Interviewer: We start with a nanobody against the transcription factor TFIIB cyclin-like domain-containing protein of a Nitrososphaeraceae archaeon.

The target: MPLIDPVKCVLKLANKTGVSEKIKRAGIAYMKQVMDSNASAGRDPMGLAATVLYIACQNYGDRSRSQKYFADAAGISDVTIRNRYQELRRKILVYQHK

The nanobody, numbered sequentially along its chain: QVQLVESGGGLVRPGGSLRLSCAASGSNLILSTLGWYRQAPGKQRELVARIRADGSIDYADSVKGRFTISRDNAKNAVYLQMNSLKPEDTAVYYCNARNILEPDRPYWGQGTQVTVSS

In silico complex, binder last:
């Protein structure tokens, strides 16, 4: 089995869900930062991709697509994407709060 | 606690250059939108330059071609290279950071004075 690249997972999911090119590029850029910072901690690439793409949509005002929408598209549960989102928030924001 | 500290301000003649630095402590800058704002006496604070988490950049029309914003996440810093300075660039310059995961909680530096005068 080939190695699973989280950035390629973002691209695949963005194409599957039909998000704008702006959102697709933002999702890819976000994923690269997450991977470079080790904030991903080796998590499931498709679950992480769903989470990152959801964040990109929210940041650029595409609020019609929920966490559930991206979870379904990625083949993961609602609980999984919610947990990935909270984990990512904790890892990224930990220095900003205390 | 998150702190932003600006440096690099000063007095410079018209046409001169300055490089502003903003160092963050108590925070990393991953997925942050970073910016430089300025406020001249009697004026409202205005955006000078913004670099978003996705890498896209906005400049105020008045500084395009003269100012360059950049970031270095590894050094936890954002910079503003200011060239071809004019008297109207005189202001207190403020660093701003806002993580896209927490858009309601911006952080501001204390400001650094830039004075462009003969």

How does it sit?

Designer: In CDR1, Ile30 and Leu31 rest against the target's Gln33 and Ile92, while Asn28 hydrogen-bonds to Ile92's backbone. In CDR2, Ala53 meets target Tyr30, and Asp54 hydrogen-bonds to target Tyr60. CDR3 sets Ile100 and Leu101 against target Ile55. All structures and binding effects here are computed predictions, not measurements.

Interviewer: Does binding get better or worse with Ile30 to Thr and Arg105 to Glu?

Designer: Much worse, most likely. The mutant has no reliable pose. Ile30 lies against the target's Gln33, Ser37 and Ile92, while Arg105 has no lasting contact, so the smaller, more polar threonine is the likelier culprit.

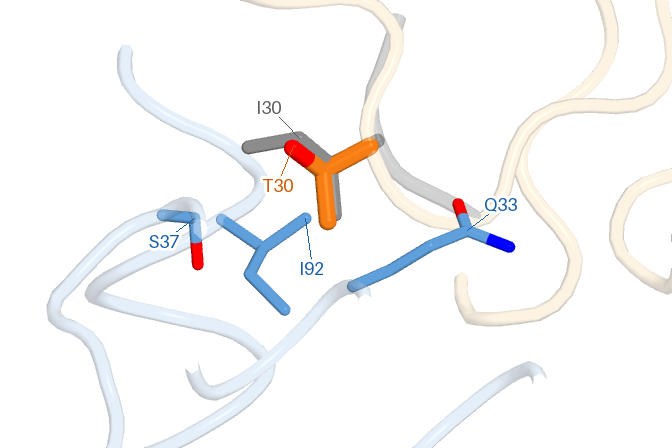
Ile30 to Thr beside target Gln33, Ser37 and Ile92, with the old side chain gray, the new one orange and target residues blue. Each close-up shows one of several predicted models, with close polar atoms joined by dashes; some don't hold up in repeat predictions, and the text doesn't count them.

Interviewer: Is Glu102 to Leu with Tyr107 to His a poorer binder than the parent sequence?

Designer: Yes, predicted to be far poorer. Leucine touches target Leu93 just as glutamate does, and neither residue at 107 engages the target. The contacts leave this drop unexplained.

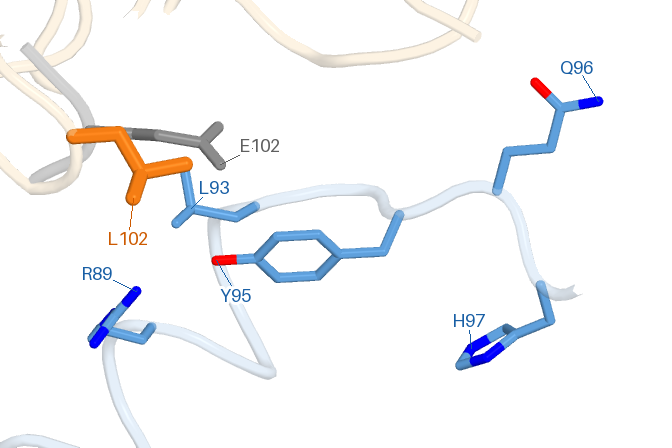
Glu102 to Leu near target Arg89, Leu93 and Tyr95.

Interviewer: Is Ile30 to Leu with Asp54 to Glu an improvement?

Designer: No, predicted binding is about level, so the parent sequence stays. Leucine keeps isoleucine's partners. The longer glutamate preserves the hydrogen bond to target Tyr60 and also leans on that residue. Both mutations conserve the chemistry, which probably explains the tolerance.

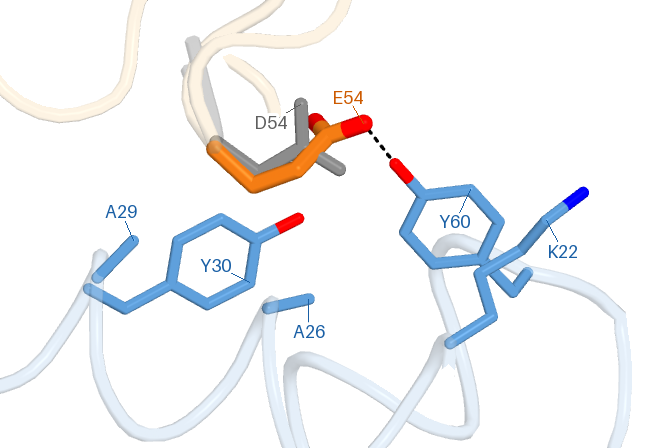
Asp54 to Glu near target Ala26 and Tyr60.

Interviewer: Suppose someone swaps Asp54 to Ser and Leu101 to Thr. An upgrade?

Designer: No, a large predicted downgrade, with no dependable pose. Leu101 nestles among the target's Ile55, Arg89, Ile92 and Leu93, a mostly greasy site that threonine may underfill. Serine may also fall short of target Tyr60.

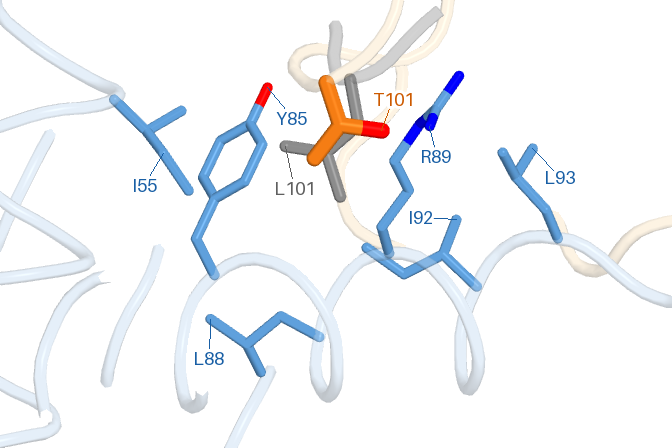
Leu101 to Thr among target Ile55, Arg89, Ile92 and Leu93.

Interviewer: Rank Ala53 to Pro with Leu101 to Asn against the parent sequence.

Designer: The parent is predicted to bind far more strongly, and the mutant's placement is uncertain. Asparagine brings a polar amide to that greasy site. Proline could disturb the backbone that hydrogen-bonds to target Gln33.

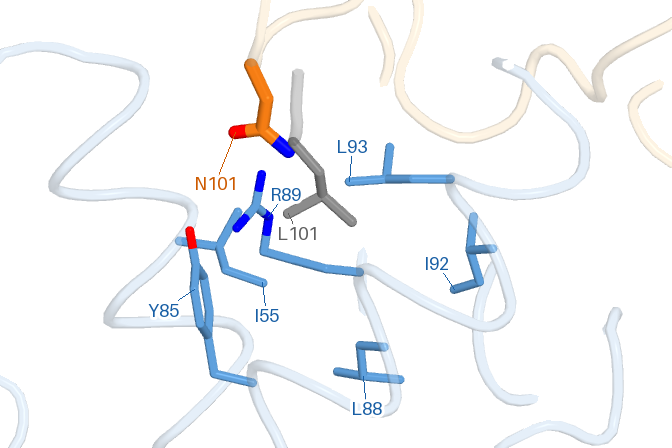
Leu101 to Asn among target Ile55, Arg89, Ile92 and Leu93.

Interviewer: Better or worse with Leu31 to Arg and Asp54 to Tyr?

Designer: Probably much worse, with no trustworthy pose. Arginine puts a charge where leucine covers the target's Tyr30, Gln33 and Ile92. Tyrosine replaces the small acid bonded to target Tyr60 with a bulky ring. Either could be responsible.

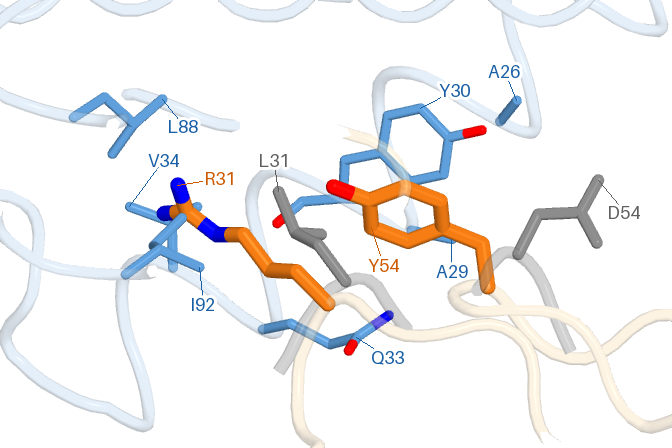
Leu31 to Arg and Asp54 to Tyr, overlaid on the parent pose near target Ala26, Tyr30, Gln33 and Ile92.

Interviewer: Is Asn28 to Leu with Arg52 to Thr a poorer binder?

Designer: No, it is predicted to bind better, and becomes the parent sequence. Leu28 hydrogen-bonds backbone to backbone with target Ile92 and adds packing against Ile92 and Tyr95. Arg52 only grazes target Tyr60, so threonine gives up little. Elsewhere, Ile30 reaches target Val34 and Arg71 bonds to target Gln33, though Leu101 loses Ile92. The added nonpolar contact plausibly helps, but the mutations arrive together.

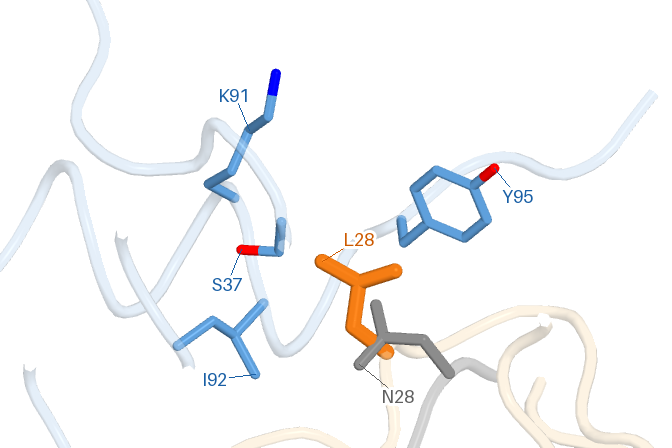
Asn28 to Leu beside target Ile92 and Tyr95.

Interviewer: Does Ser27 to Gly with Leu101 to Arg improve on that?

Designer: No, it is a large predicted regression, without a settled pose. Glycine removes the side chain of a residue that hydrogen-bonds to target Ile92's backbone. Arginine brings positive charge close to target Arg89, which may repel it.

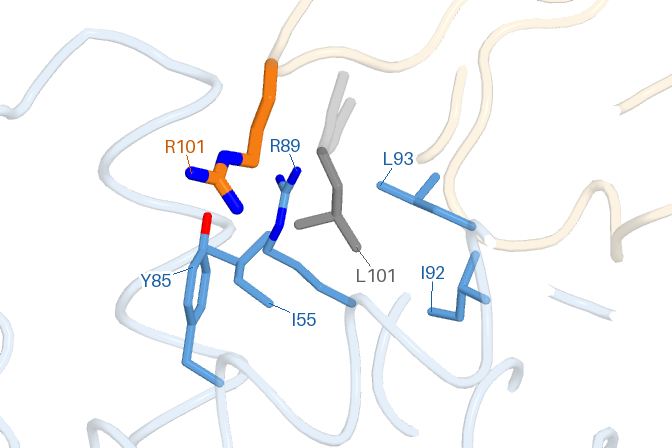
Leu101 to Arg, overlaid on the parent pose near target Ile55, Arg89 and Leu93.

Interviewer: Would Leu31 to Ser with Leu101 to Tyr be an upgrade?

Designer: No, a steep predicted downgrade, again with no convincing pose. Serine offers target Tyr30 and Ile92 little nonpolar surface, and tyrosine may be too large for the site beside target Ile55.

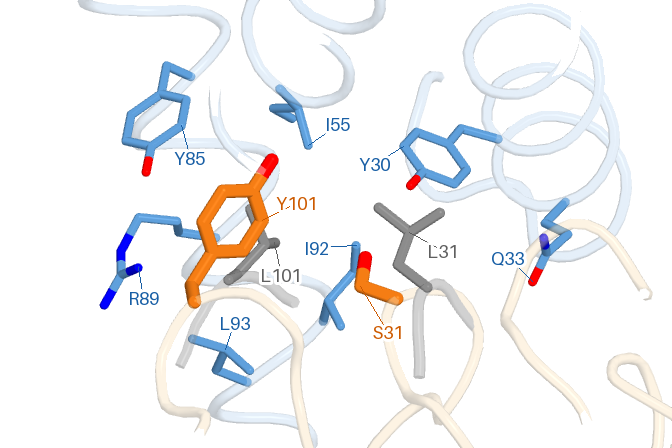
Leu31 to Ser and Leu101 to Tyr, overlaid on the parent pose near target Tyr30, Gln33, Ile55 and Ile92.

Interviewer: Which binds more strongly, the parent sequence or Ile30 to Ser with Glu102 to Asp?

Designer: The parent, by a wide predicted margin, and the mutant finds no reliable position. Serine probably cannot cover the target's Val34 and Ile92 as isoleucine does, echoing threonine here. Aspartate also shortens the side chain resting on target Leu93.

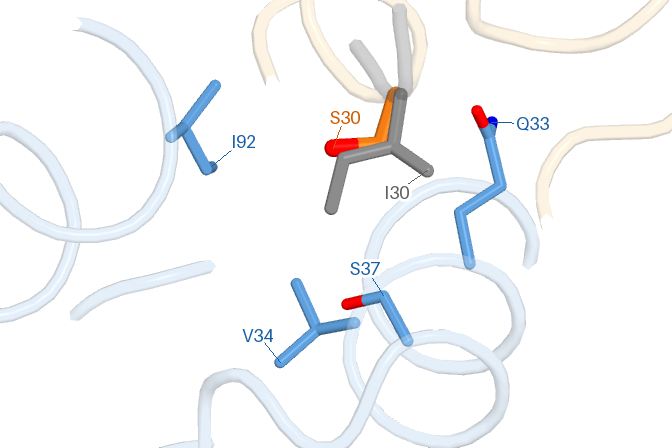
Ile30 to Ser, overlaid on the parent pose near target Gln33, Val34, Ser37 and Ile92.

Interviewer: Does binding rise or fall with Leu28 to Gly and Leu31 to Ile?

Designer: It most likely falls sharply. Gly28 merely brushes the target's Lys91 and Ile92. Ile31 keeps the backbone bond to target Gln33 but loses leucine's packing. The nanobody shifts, bringing Asp54 to target Lys22 and Arg25 and breaking the bonds from Ala53 and Arg71 to Gln33. Shape may matter at 31, since isoleucine is just as greasy.

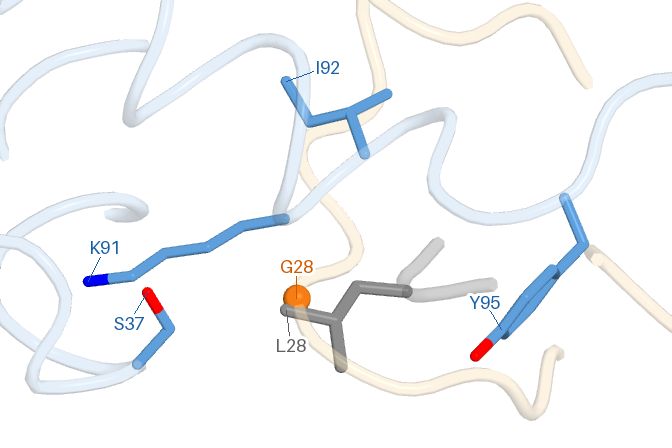
Leu28 to Gly near target Lys91, Ile92 and Tyr95.

Interviewer: Is Ser27 to Trp with Ala53 to Val a poorer binder?

Designer: Yes, far poorer in the prediction. Valine keeps alanine's contacts. Tryptophan trades the hydrogen bond to target Ile92 for contact with Leu93, while neighbouring Leu28 loses its packing on target Ile92 and Tyr95. The large ring may be displacing the loop.

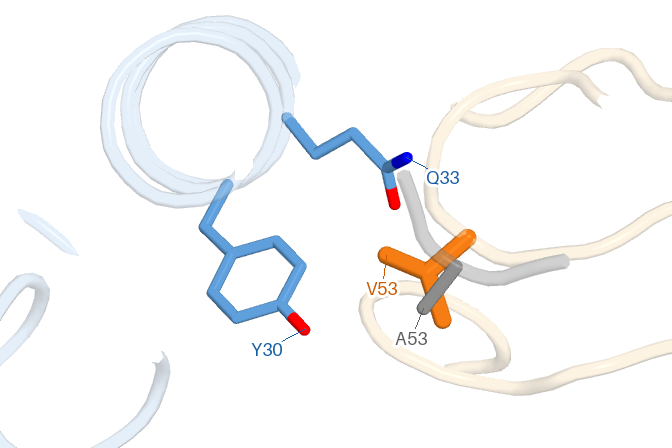
Ala53 to Val beside target Tyr30 and Gln33.

Interviewer: Is Ser27 to Lys with Ile30 to Asn an improvement?

Designer: No, a major predicted regression. Lys27 only skims target Tyr95, and Asn30 hardly meets isoleucine's former partners. Leu28 loses both its bond and its packing with target Ile92. Leu101 gains contacts, but apparently cannot make up for a loosened CDR1.

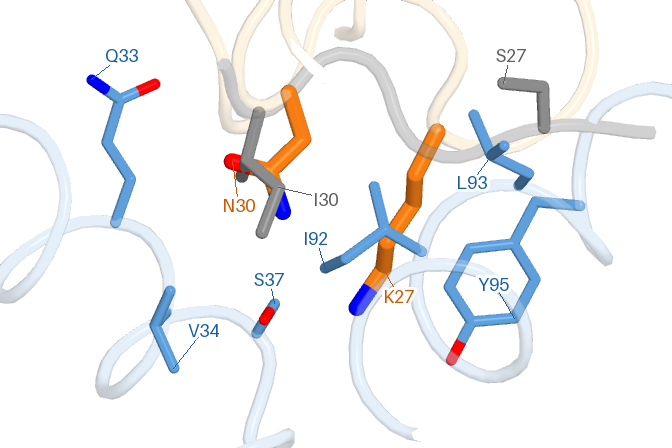
Ser27 to Lys and Ile30 to Asn near target Gln33, Ser37, Ile92 and Tyr95.

Interviewer: Suppose we take Leu28 to Asn and Ile100 to Leu. An upgrade?

Designer: No, a predicted downgrade. Leu100 keeps the target's Tyr30, Ile55 and Asn59. Asn28 still holds target Ile92 but misses Tyr95, and the Ile30 contact with target Val34 and Arg71 bond to target Gln33 disappear. That suggests leucine at 28 contributes, though the mutation at 100 may share the blame.

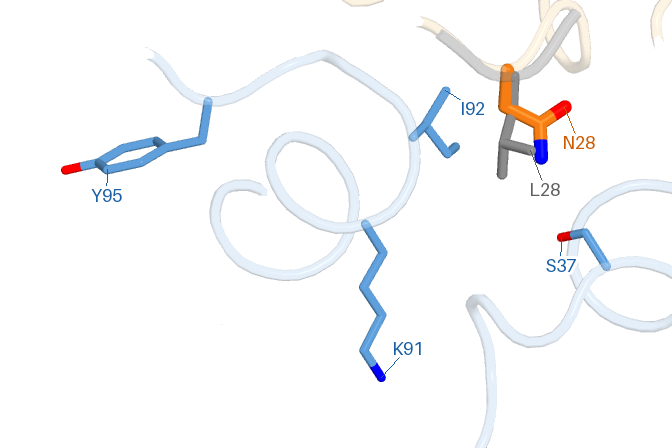
Leu28 to Asn beside target Ile92 and Tyr95.

Interviewer: Rank Ala53 to Ser with Pro106 to Ala against the parent sequence.

Designer: The mutant is predicted to be stronger and becomes the new parent. Serine keeps alanine's contacts and adds a hydrogen bond to target Tyr30. Framework Asn73 now bonds to target Gln33, and Leu101 regains target Ile92. A small hydroxyl seems to suit position 53. Position 106 has no steady contact either way, but losing proline could affect CDR3 indirectly.

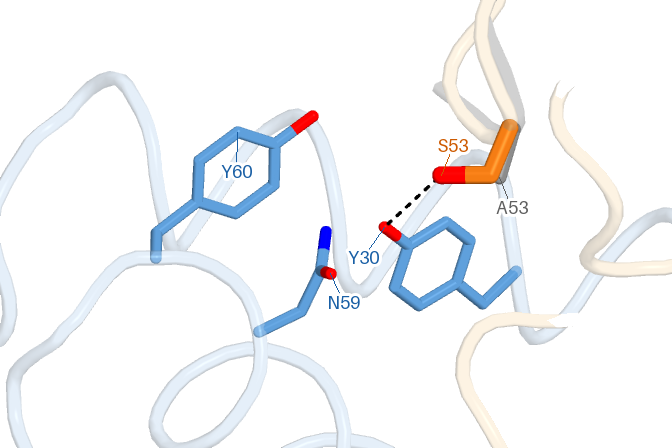
Ala53 to Ser near target Tyr30, Asn59 and Tyr60.

Interviewer: Better or worse with Ser27 to Leu and Leu28 to Tyr?

Designer: Much worse, most likely. Leu27, like serine in this parent, scarcely touches the target. Tyr28 keeps target Ile92 and adds Lys91, but Leu101 loses target Ile92 and Leu93. Extra bulk in CDR1 may unseat CDR3.

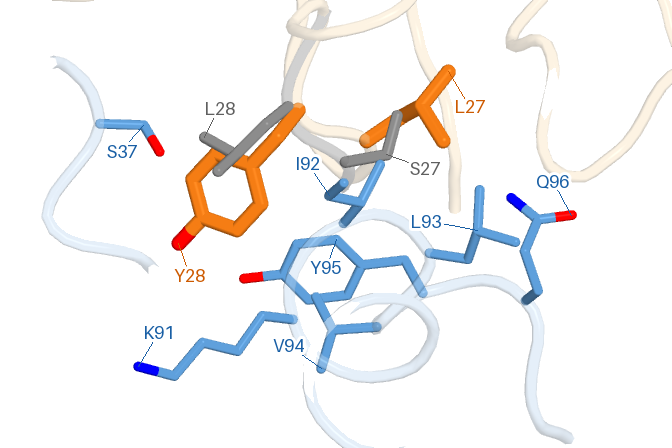
Ser27 to Leu and Leu28 to Tyr near target Lys91, Ile92, Leu93 and Tyr95.

Interviewer: Which design comes out best overall?

Designer: The one carrying Asn28 to Leu, Arg52 to Thr, Ala53 to Ser and Pro106 to Ala. It is predicted to bind far better than the start, with a confidently modelled interface.

Its sequence: QVQLVESGGGLVRPGGSLRLSCAASGSLLILSTLGWYRQAPGKQRELVARITSDGSIDYADSVKGRFTISRDNAKNAVYLQMNSLKPEDTAVYYCNARNILEPDRAYWGQGTQVTVSS

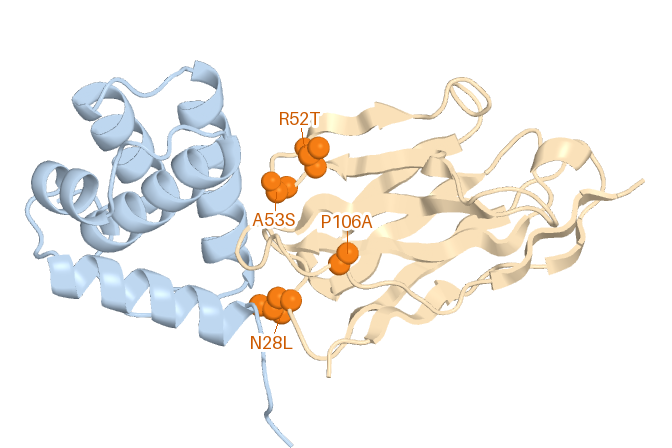
The final complex, with the target pale blue, the nanobody pale orange and the mutated side chains as orange spheres.

Interviewer: What does this target want from a binder?

Designer: The predictions favor aliphatic side chains over the target's Tyr30, Val34, Ile55, Ile92 and Leu93. On the nanobody, that means leucine at 28, 31 and 101, isoleucine or leucine at 30, and isoleucine at 100. They also favor hydrogen bonds around that core: a small serine at 53 for target Tyr30, an acid at 54 for target Tyr60, and backbone bonds to target Gln33, Arg89 and Ile92.

They disfavor polar or charged residues at 30, 31 and 101, and aromatic rings at 27, 28, 54 and 101. Ser27 and Glu102 look best left alone, since every mutant changing them is predicted to be far worse. Because the mutations all come in pairs, each single-position preference remains an inference.